Side-chain changes in a minibinder against a DNA-binding protein

The starting design is a 93-residue minibinder that rests its first and third helices, and the loop after them, against a largely helical surface of its target, a DNA-binding protein.

Target sequence: MSKEYLTLKEAMSYMGFTTYDSLRKVIKLGLPVIKFGNSKRISKTAIDDFMQSHTAVVHPTKELVNND

Starting binder sequence: SLSADDRAYIKIMARFFRRKARFVARRGDSAADRRSIRRYRRNFLRLLRLLRNGPRSPRELDRIINEMQDAAIAVPAADHGGAADAADDADWN

Predicted complex (target, then binder):
Amino acid sequence: MSKEYLTLKEAMSYMGFTTYDSLRKVIKLGLPVIKFGNSKRISKTAIDDFMQSHTAVVHPTKELVNND
Amino acid sequence: SLSADDRAYIKIMARFFRRKARFVARRGDSAADRRSIRRYRRNFLRLLRLLRNGPRSPRELDRIINEMQDAAIAVPAADHGGAADAADDADWN
């Protein structure tokens, strides 16, 4: 049975995030967080809807050299 | 003791607070900046102690994780770094 409501740890894995900066960014952009007392959950459906709503097409109008 | 998954997650949060402390320190040295740096360093050190010593109980682990999650979400936008801060994590590992 697939888990629908993910902990923040699980949600990061589901979205492929390796930094907490990325998770915080999507929460601030409107990804809903469900609170149960001190616990926090994010629904898979909300993640899928959020990601679909924030799809962008990147046009190669300039060359970016890796600054790292 | 901590599971491998919990260790990885705690490291991710610890790196987050280290990056916020380093970013604010580079930005300025106001009294507000120093207070923020102390707070982020305290959170970072708390997570390091958890990695080093493990939790005393499952309840302690849950309490620390929830407190650190709340603290991380509460970090003001002004204290967020850019993409260059993500590269700092490579040094920690």
């Amino acid at each position: 049975m697939s888990k629908e409501y993910l902990t923040l740890k699980e949600a990061m894995s589901y979205m492929g995030f390796t930094t907490y900066d990325s998770l915080r960014k999507v929460i601030k952009l409107g990804l809903p967080v469900i609170k149960f007392g001190n616990s926090k959950r994010i629904s898979k459906t909300a993640i899928d809807d959020f990601m679909q709503s924030h799809t962008a097409v990147v046009h190669p109008t300039k060359e970016l050299v890796n600054n790292d | 003791s901590l599971s491998a998954d919990d260790r990885a997650y705690i490291k991710i949060m610890a790196r987050f607070f280290r990056r916020k402390a380093r970013f604010v320190a580079r930005r300025g040295d106001s009294a507000a900046d120093r207070r923020s740096i102390r707070r982020y360093r305290r959170n970072f050190l708390r997570l390091l102690r958890l990695l080093r010593n493990g939790p005393r109980s499952p309840r302690e682990l849950d309490r620390i994780i929830n407190e650190m999650q709340d603290a991380a979400i509460a970090v003001p936008a002004a204290d967020h770094g850019g993409a260059a801060d993500a590269a700092d994590d490579a040094d920690w590992n």

All structures and outcomes here come from computation, and none from laboratory measurement.

The target's Tyr20 lies at the centre of the site, surrounded by the binder's Tyr9, Ile12, Met13 and Phe16 from helix 1 and Ala72 from helix 3. Salt bridges border this patch: binder Asp6 pairs with target Lys9, binder Arg19 and Lys20 with target Asp21, and binder Asp70 with target Lys40. In the binder's loop, His80 and the backbone of Val75 hydrogen-bond to target Arg24. Every mutation is in the binder, and each mutant is built on and compared with the baseline, the best design so far.

D70K scores far below the starting design. Asp70 on helix 3 pairs with target Lys40, and a lysine would set two positive charges face to face. That reversal probably explains why the mutant has no reliable placement on the target.

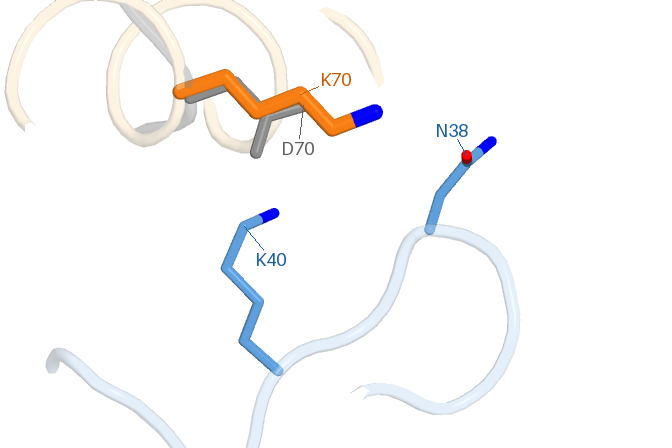
D70K beside target Asn38 and Lys40, with the old side chain in gray, the new one in orange and target residues in blue. Here and below, any dashes link polar atoms that lie close in one sampled model; the discussion ignores those that don't recur across predictions.

F16V+N66Q is predicted to be very damaging. Phe16 lies against target Tyr20, Asp21 and Arg24, while Asn66 on helix 3 only grazes target Asn38, Ser39 and Lys40. No dependable complex emerges. A small valine would cover less surface than the ring, but the effects of the two mutations cannot be separated.

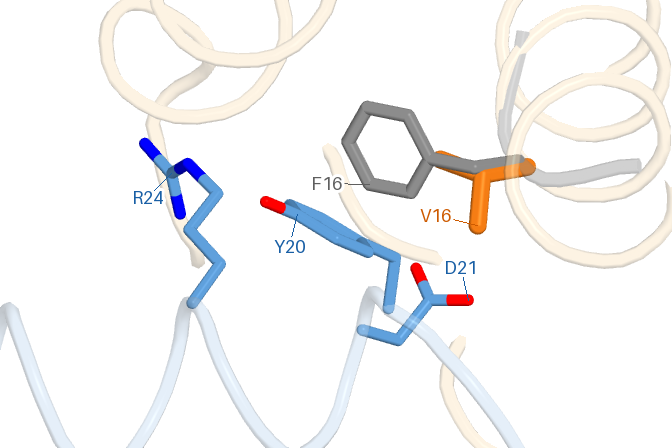
F16V with target Tyr20, Asp21 and Arg24.

I73L+W92I ranks far better and becomes the baseline. Ile73 on helix 3 only brushes the target, whereas Leu73 rests against target Lys40, and the backbones of binder residues 72 and 73 gain hydrogen bonds to target Arg24. Loop position 92 has no lasting contact before or after. Leucine branches farther from the backbone and suits helices better than isoleucine, so it may help this segment settle, although neither mutation is tested alone.

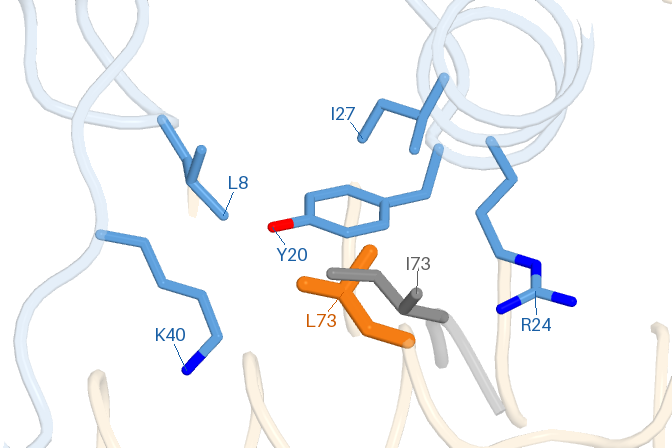
I73L among target Leu8, Tyr20, Arg24, Ile27 and Lys40.

F16Y+L73S ranks far worse than the new baseline, and its position on the target is uncertain. Tyrosine adds a hydroxyl to the ring beside target Tyr20, and serine removes the nonpolar bulk that meets target Lys40. Either change could be responsible.

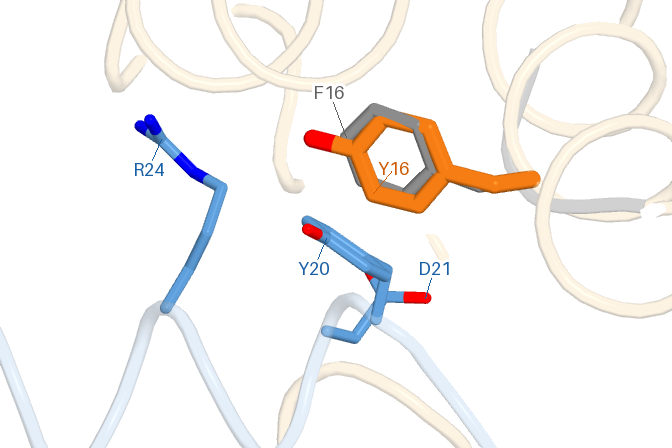
F16Y next to target Tyr20, Asp21 and Arg24.

With D5R+D89I, the modelled interaction gets much weaker and no clear arrangement remains. Asp5 on helix 1 only skims target Lys9, and Asp89 in the loop has no stable partner. Arginine might repel that lysine, but such sparse contacts do not explain so large a loss.

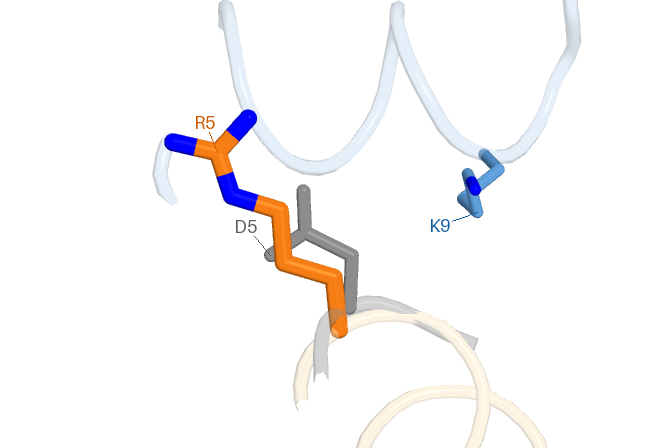
D5R near target Lys9.

M13V+R19N scores far below the baseline, without a trustworthy docking geometry. Both positions are on helix 1, where Met13 touches target Tyr20 and Arg19 pairs with target Asp21. Valine has less reach than methionine and asparagine has no charge, so both interactions plausibly suffer.

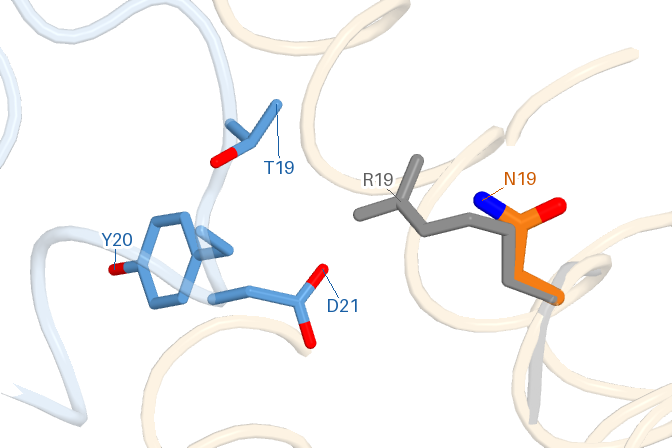
R19N with target Thr19, Tyr20 and Asp21.

N66Y is predicted to be highly damaging. Asn66 makes only glancing contact with target Asn38, yet with tyrosine there the binder cannot be placed reliably. The large ring may not fit beside the target's loop: a light contact need not mean there is room to spare.

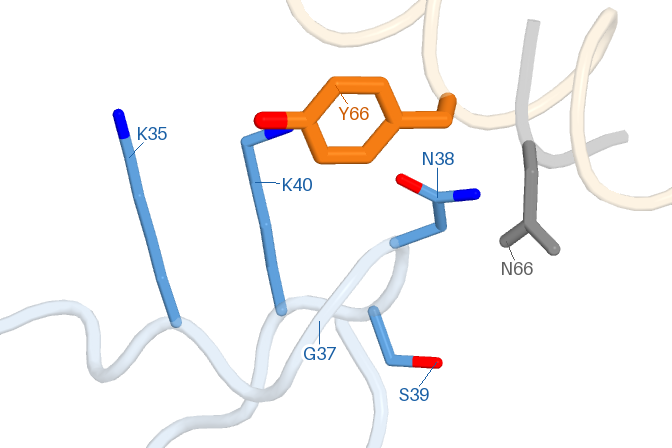
N66Y beside target Lys35, Gly37, Asn38, Ser39 and Lys40.

M13L ranks far worse, leaving the complex poorly defined. Leucine keeps the hydrophobic character of Met13, so the likely difficulty is shape. A flexible, unbranched methionine may fit against target Tyr20 in a way that a branched chain cannot, which is also consistent with the earlier mutant containing valine here.

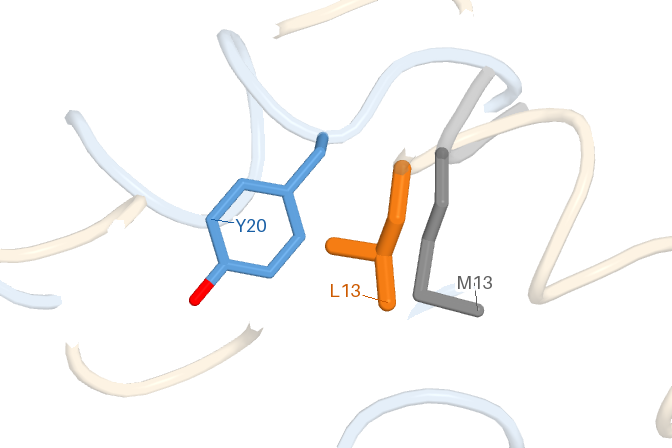
M13L against target Tyr20.

L73N makes the modelled interaction much weaker, with no convincing placement. Asparagine is close to leucine in size and could in principle make the same backbone hydrogen bond to target Arg24. It is polar and less comfortable in a helix, however, which suggests that leucine's nonpolar contact with target Lys40, or its support of the local backbone, matters.

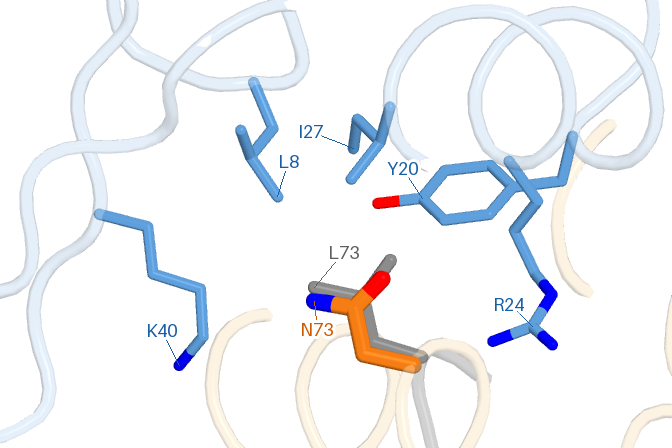
L73N among target Leu8, Tyr20, Arg24, Ile27 and Lys40.

Q69I+D88H scores far below the baseline. Gln69 on helix 3 lies against target Leu8, but the mutant docks differently, with Ile69 against target Ile34 and Phe36. Loop position 88 makes no persistent contact in either design. Isoleucine may favor another hydrophobic patch, and new contacts need not mean a better interface.

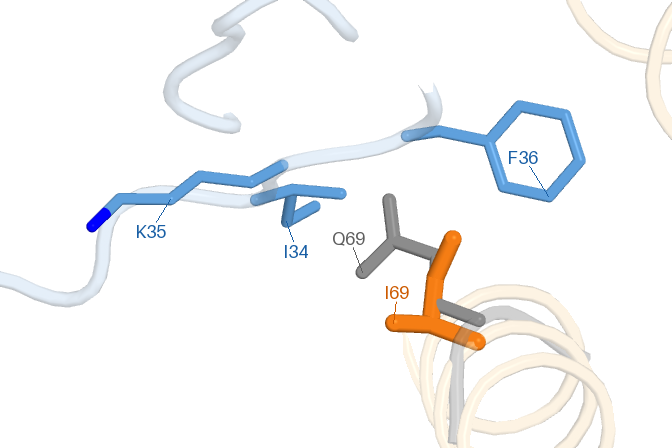
Q69I with target Ile34, Lys35 and Phe36.

D6Q+F16L is predicted to be severely damaging and yields no credible complex. Glutamine removes the charge that pairs Asp6 with target Lys9, while leucine replaces the flat ring lying against target Tyr20 and Arg24. How the loss divides between them is unknown.

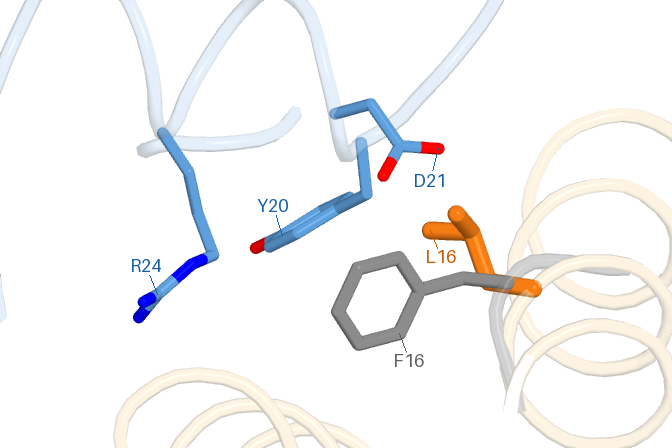
F16L beside target Tyr20, Asp21 and Arg24.

Q69E is predicted to be advantageous and is carried forward. Glutamate has nearly the shape of glutamine and keeps the contact with target Leu8, while adding packing and a salt bridge with target Lys40. Elsewhere, binder Tyr9 gains contact with target Leu8, binder Leu73 loses its contact with target Lys40, and binder Asp85 comes near the similarly charged target Asp21. The benefit plausibly comes from adding negative charge beside a lysine without adding bulk.

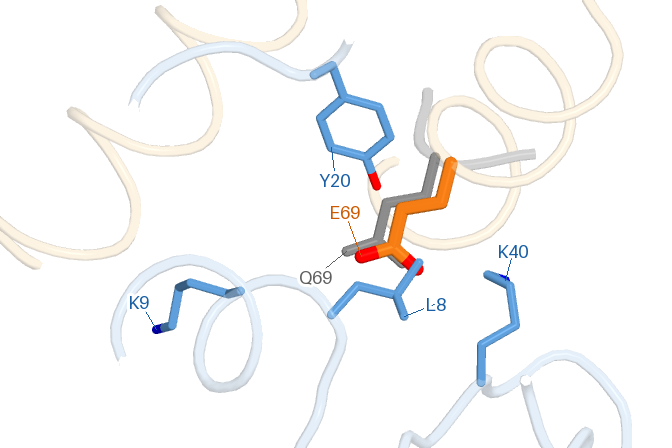
Q69E among target Leu8, Lys9, Tyr20 and Lys40.

D85N is predicted to be tolerated, ranking about level with the baseline, and is not kept. It removes the loop's negative charge near target Asp21, leaving Asn85 without a regular partner, and binder His80 gains contact with target Arg24. The apparent repulsion presumably costs little, perhaps because the loop can move.

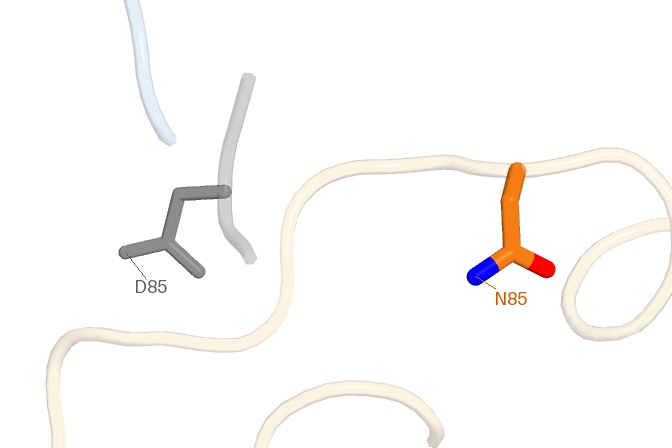
D85N, with no target residue close enough to be drawn.

F16E ranks worse. Glu16 still touches target Tyr20 and forms a salt bridge with target Arg24, but its neighbours are disturbed. Binder Lys20 loses its bridge to target Asp21, binder Val75 loses its backbone hydrogen bond to target Arg24, and that arginine now lies near the binder's positive Arg19 and Lys20. The new charge pair seems a poor exchange for the ring and the network around it.

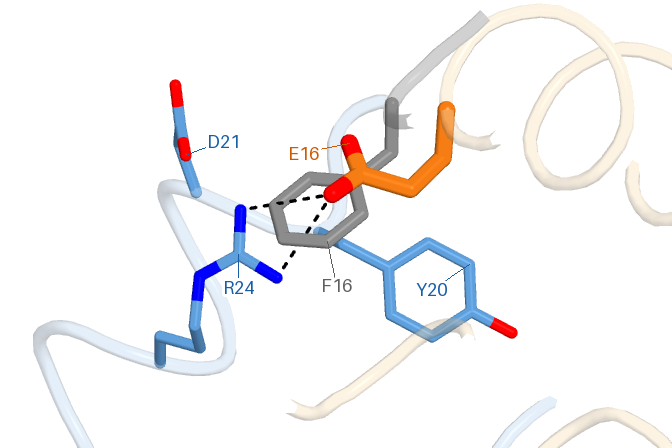
F16E with target Tyr20, Asp21 and Arg24.

With D5N+Y9R, the modelled interaction gets far weaker and the docking becomes uncertain. Tyr9 lies against target Leu8, Lys9 and Tyr20 and hydrogen-bonds to the last, whereas Asp5 is peripheral. Losing the ring and putting a positive charge near target Lys9 is a plausible cause, though Y9R is not tested alone.

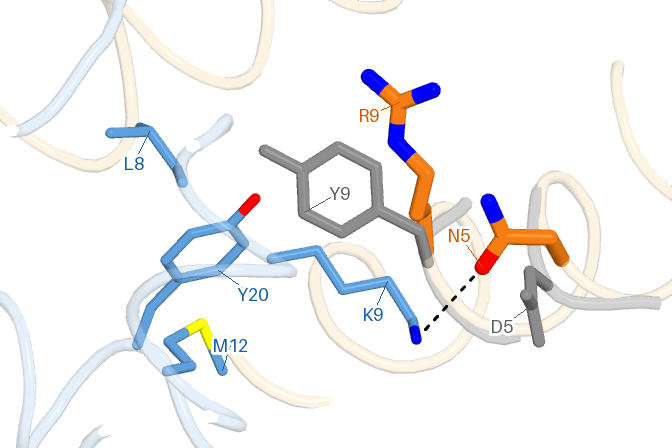
Y9R and D5N beside target Leu8, Lys9, Met12 and Tyr20.

E69I+H80K scores far below the baseline, with no settled arrangement on the target. Isoleucine cannot keep the salt bridge from Glu69 to target Lys40. Lysine replaces a loop histidine that touches target Asp21, but it would also bring positive charge near target Arg24. Both mutations may contribute.

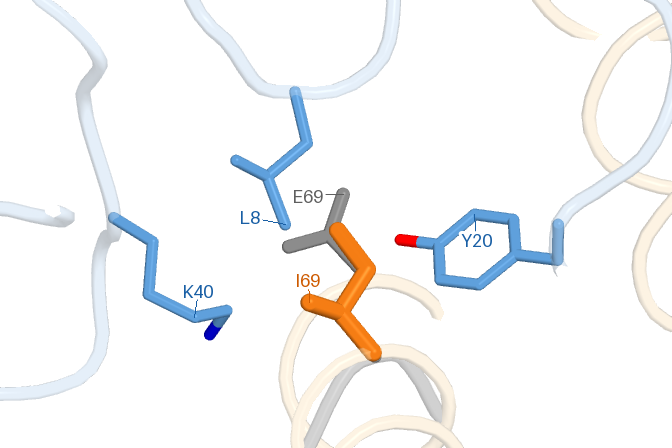
E69I with target Leu8, Tyr20 and Lys40.

E69D ranks about the same as the baseline, so Glu69 stays. The shorter Asp69 keeps contact with target Leu8 and trades the bridge to target Lys40 for a hydrogen bond to target Tyr20. Binder Tyr9 loses its own hydrogen bond to that tyrosine, while binder Leu73 regains contact with target Lys40. These exchanges appear to cancel, so either acid serves and this salt bridge is not essential.

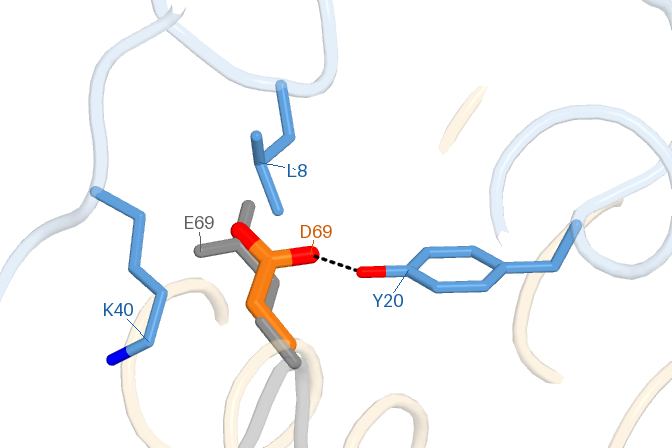
E69D beside target Leu8, Tyr20 and Lys40.

D62E+H80D scores above the baseline and replaces it. Where His80 touched target Asp21, Asp80 forms salt bridges with target Arg24 and Lys28, which seem to outweigh the closeness of the two aspartates. Binder Val75 also gains packing against target Arg24, and binder Asp85 is no longer near target Asp21. On helix 3, position 62 goes from no stable contact to a faint one with target Ser39. The contacts point toward H80D, but no mutant isolates it.

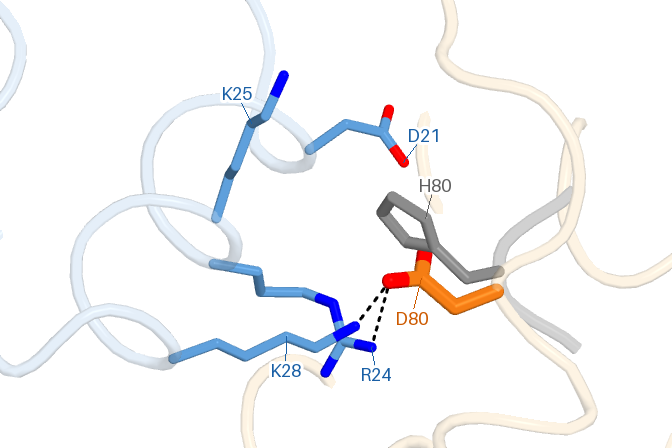
H80D among target Asp21, Arg24, Lys25 and Lys28.

The best design overall is this last mutant, which carries D62E+Q69E+I73L+H80D+W92I. It ranks far better than the start, and its interface is predicted with confidence.

Final binder sequence: SLSADDRAYIKIMARFFRRKARFVARRGDSAADRRSIRRYRRNFLRLLRLLRNGPRSPRELERIINEMEDAALAVPAADDGGAADAADDADIN

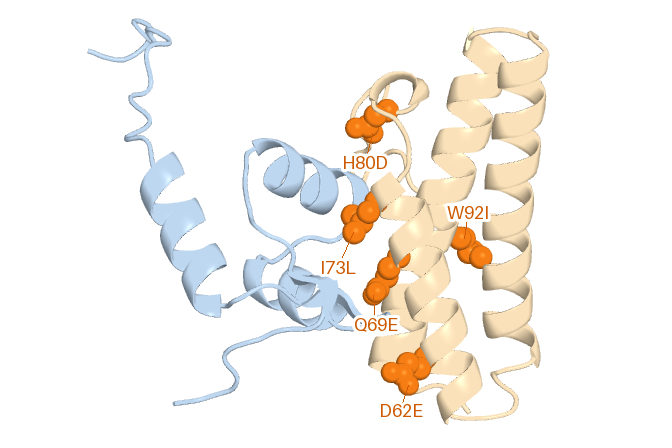
The whole final complex, with the target in pale blue, the binder in pale orange and the side chains that differ from the start as orange spheres.

For this target, the predictions favor a closely fitted, mostly nonpolar cradle around its Tyr20, made from the binder's aromatic Tyr9 and Phe16, aliphatic Ile12, flexible Met13 and small Ala72. They also favor designs with leucine at binder position 73, and backbone hydrogen bonds from binder Ala72 and Val75 to target Arg24. Around this centre the preferred binder charges complement the target's: Asp6 for target Lys9, Arg19 and Lys20 for target Asp21, acids at 69 and 70 near target Lys40, and probably an acid at 80 for target Arg24 and Lys28.

The changes most clearly disfavored in the binder are a positive charge at 70, a bulky ring at 66, branched leucine at 13, polar asparagine at 73 and an acid in place of Phe16. Isoleucine at 69 and arginine at 9 are also suspect, though they appear only in double mutants. Overall, the predictions favor preserving the shape of the centre while matching charges at its rim.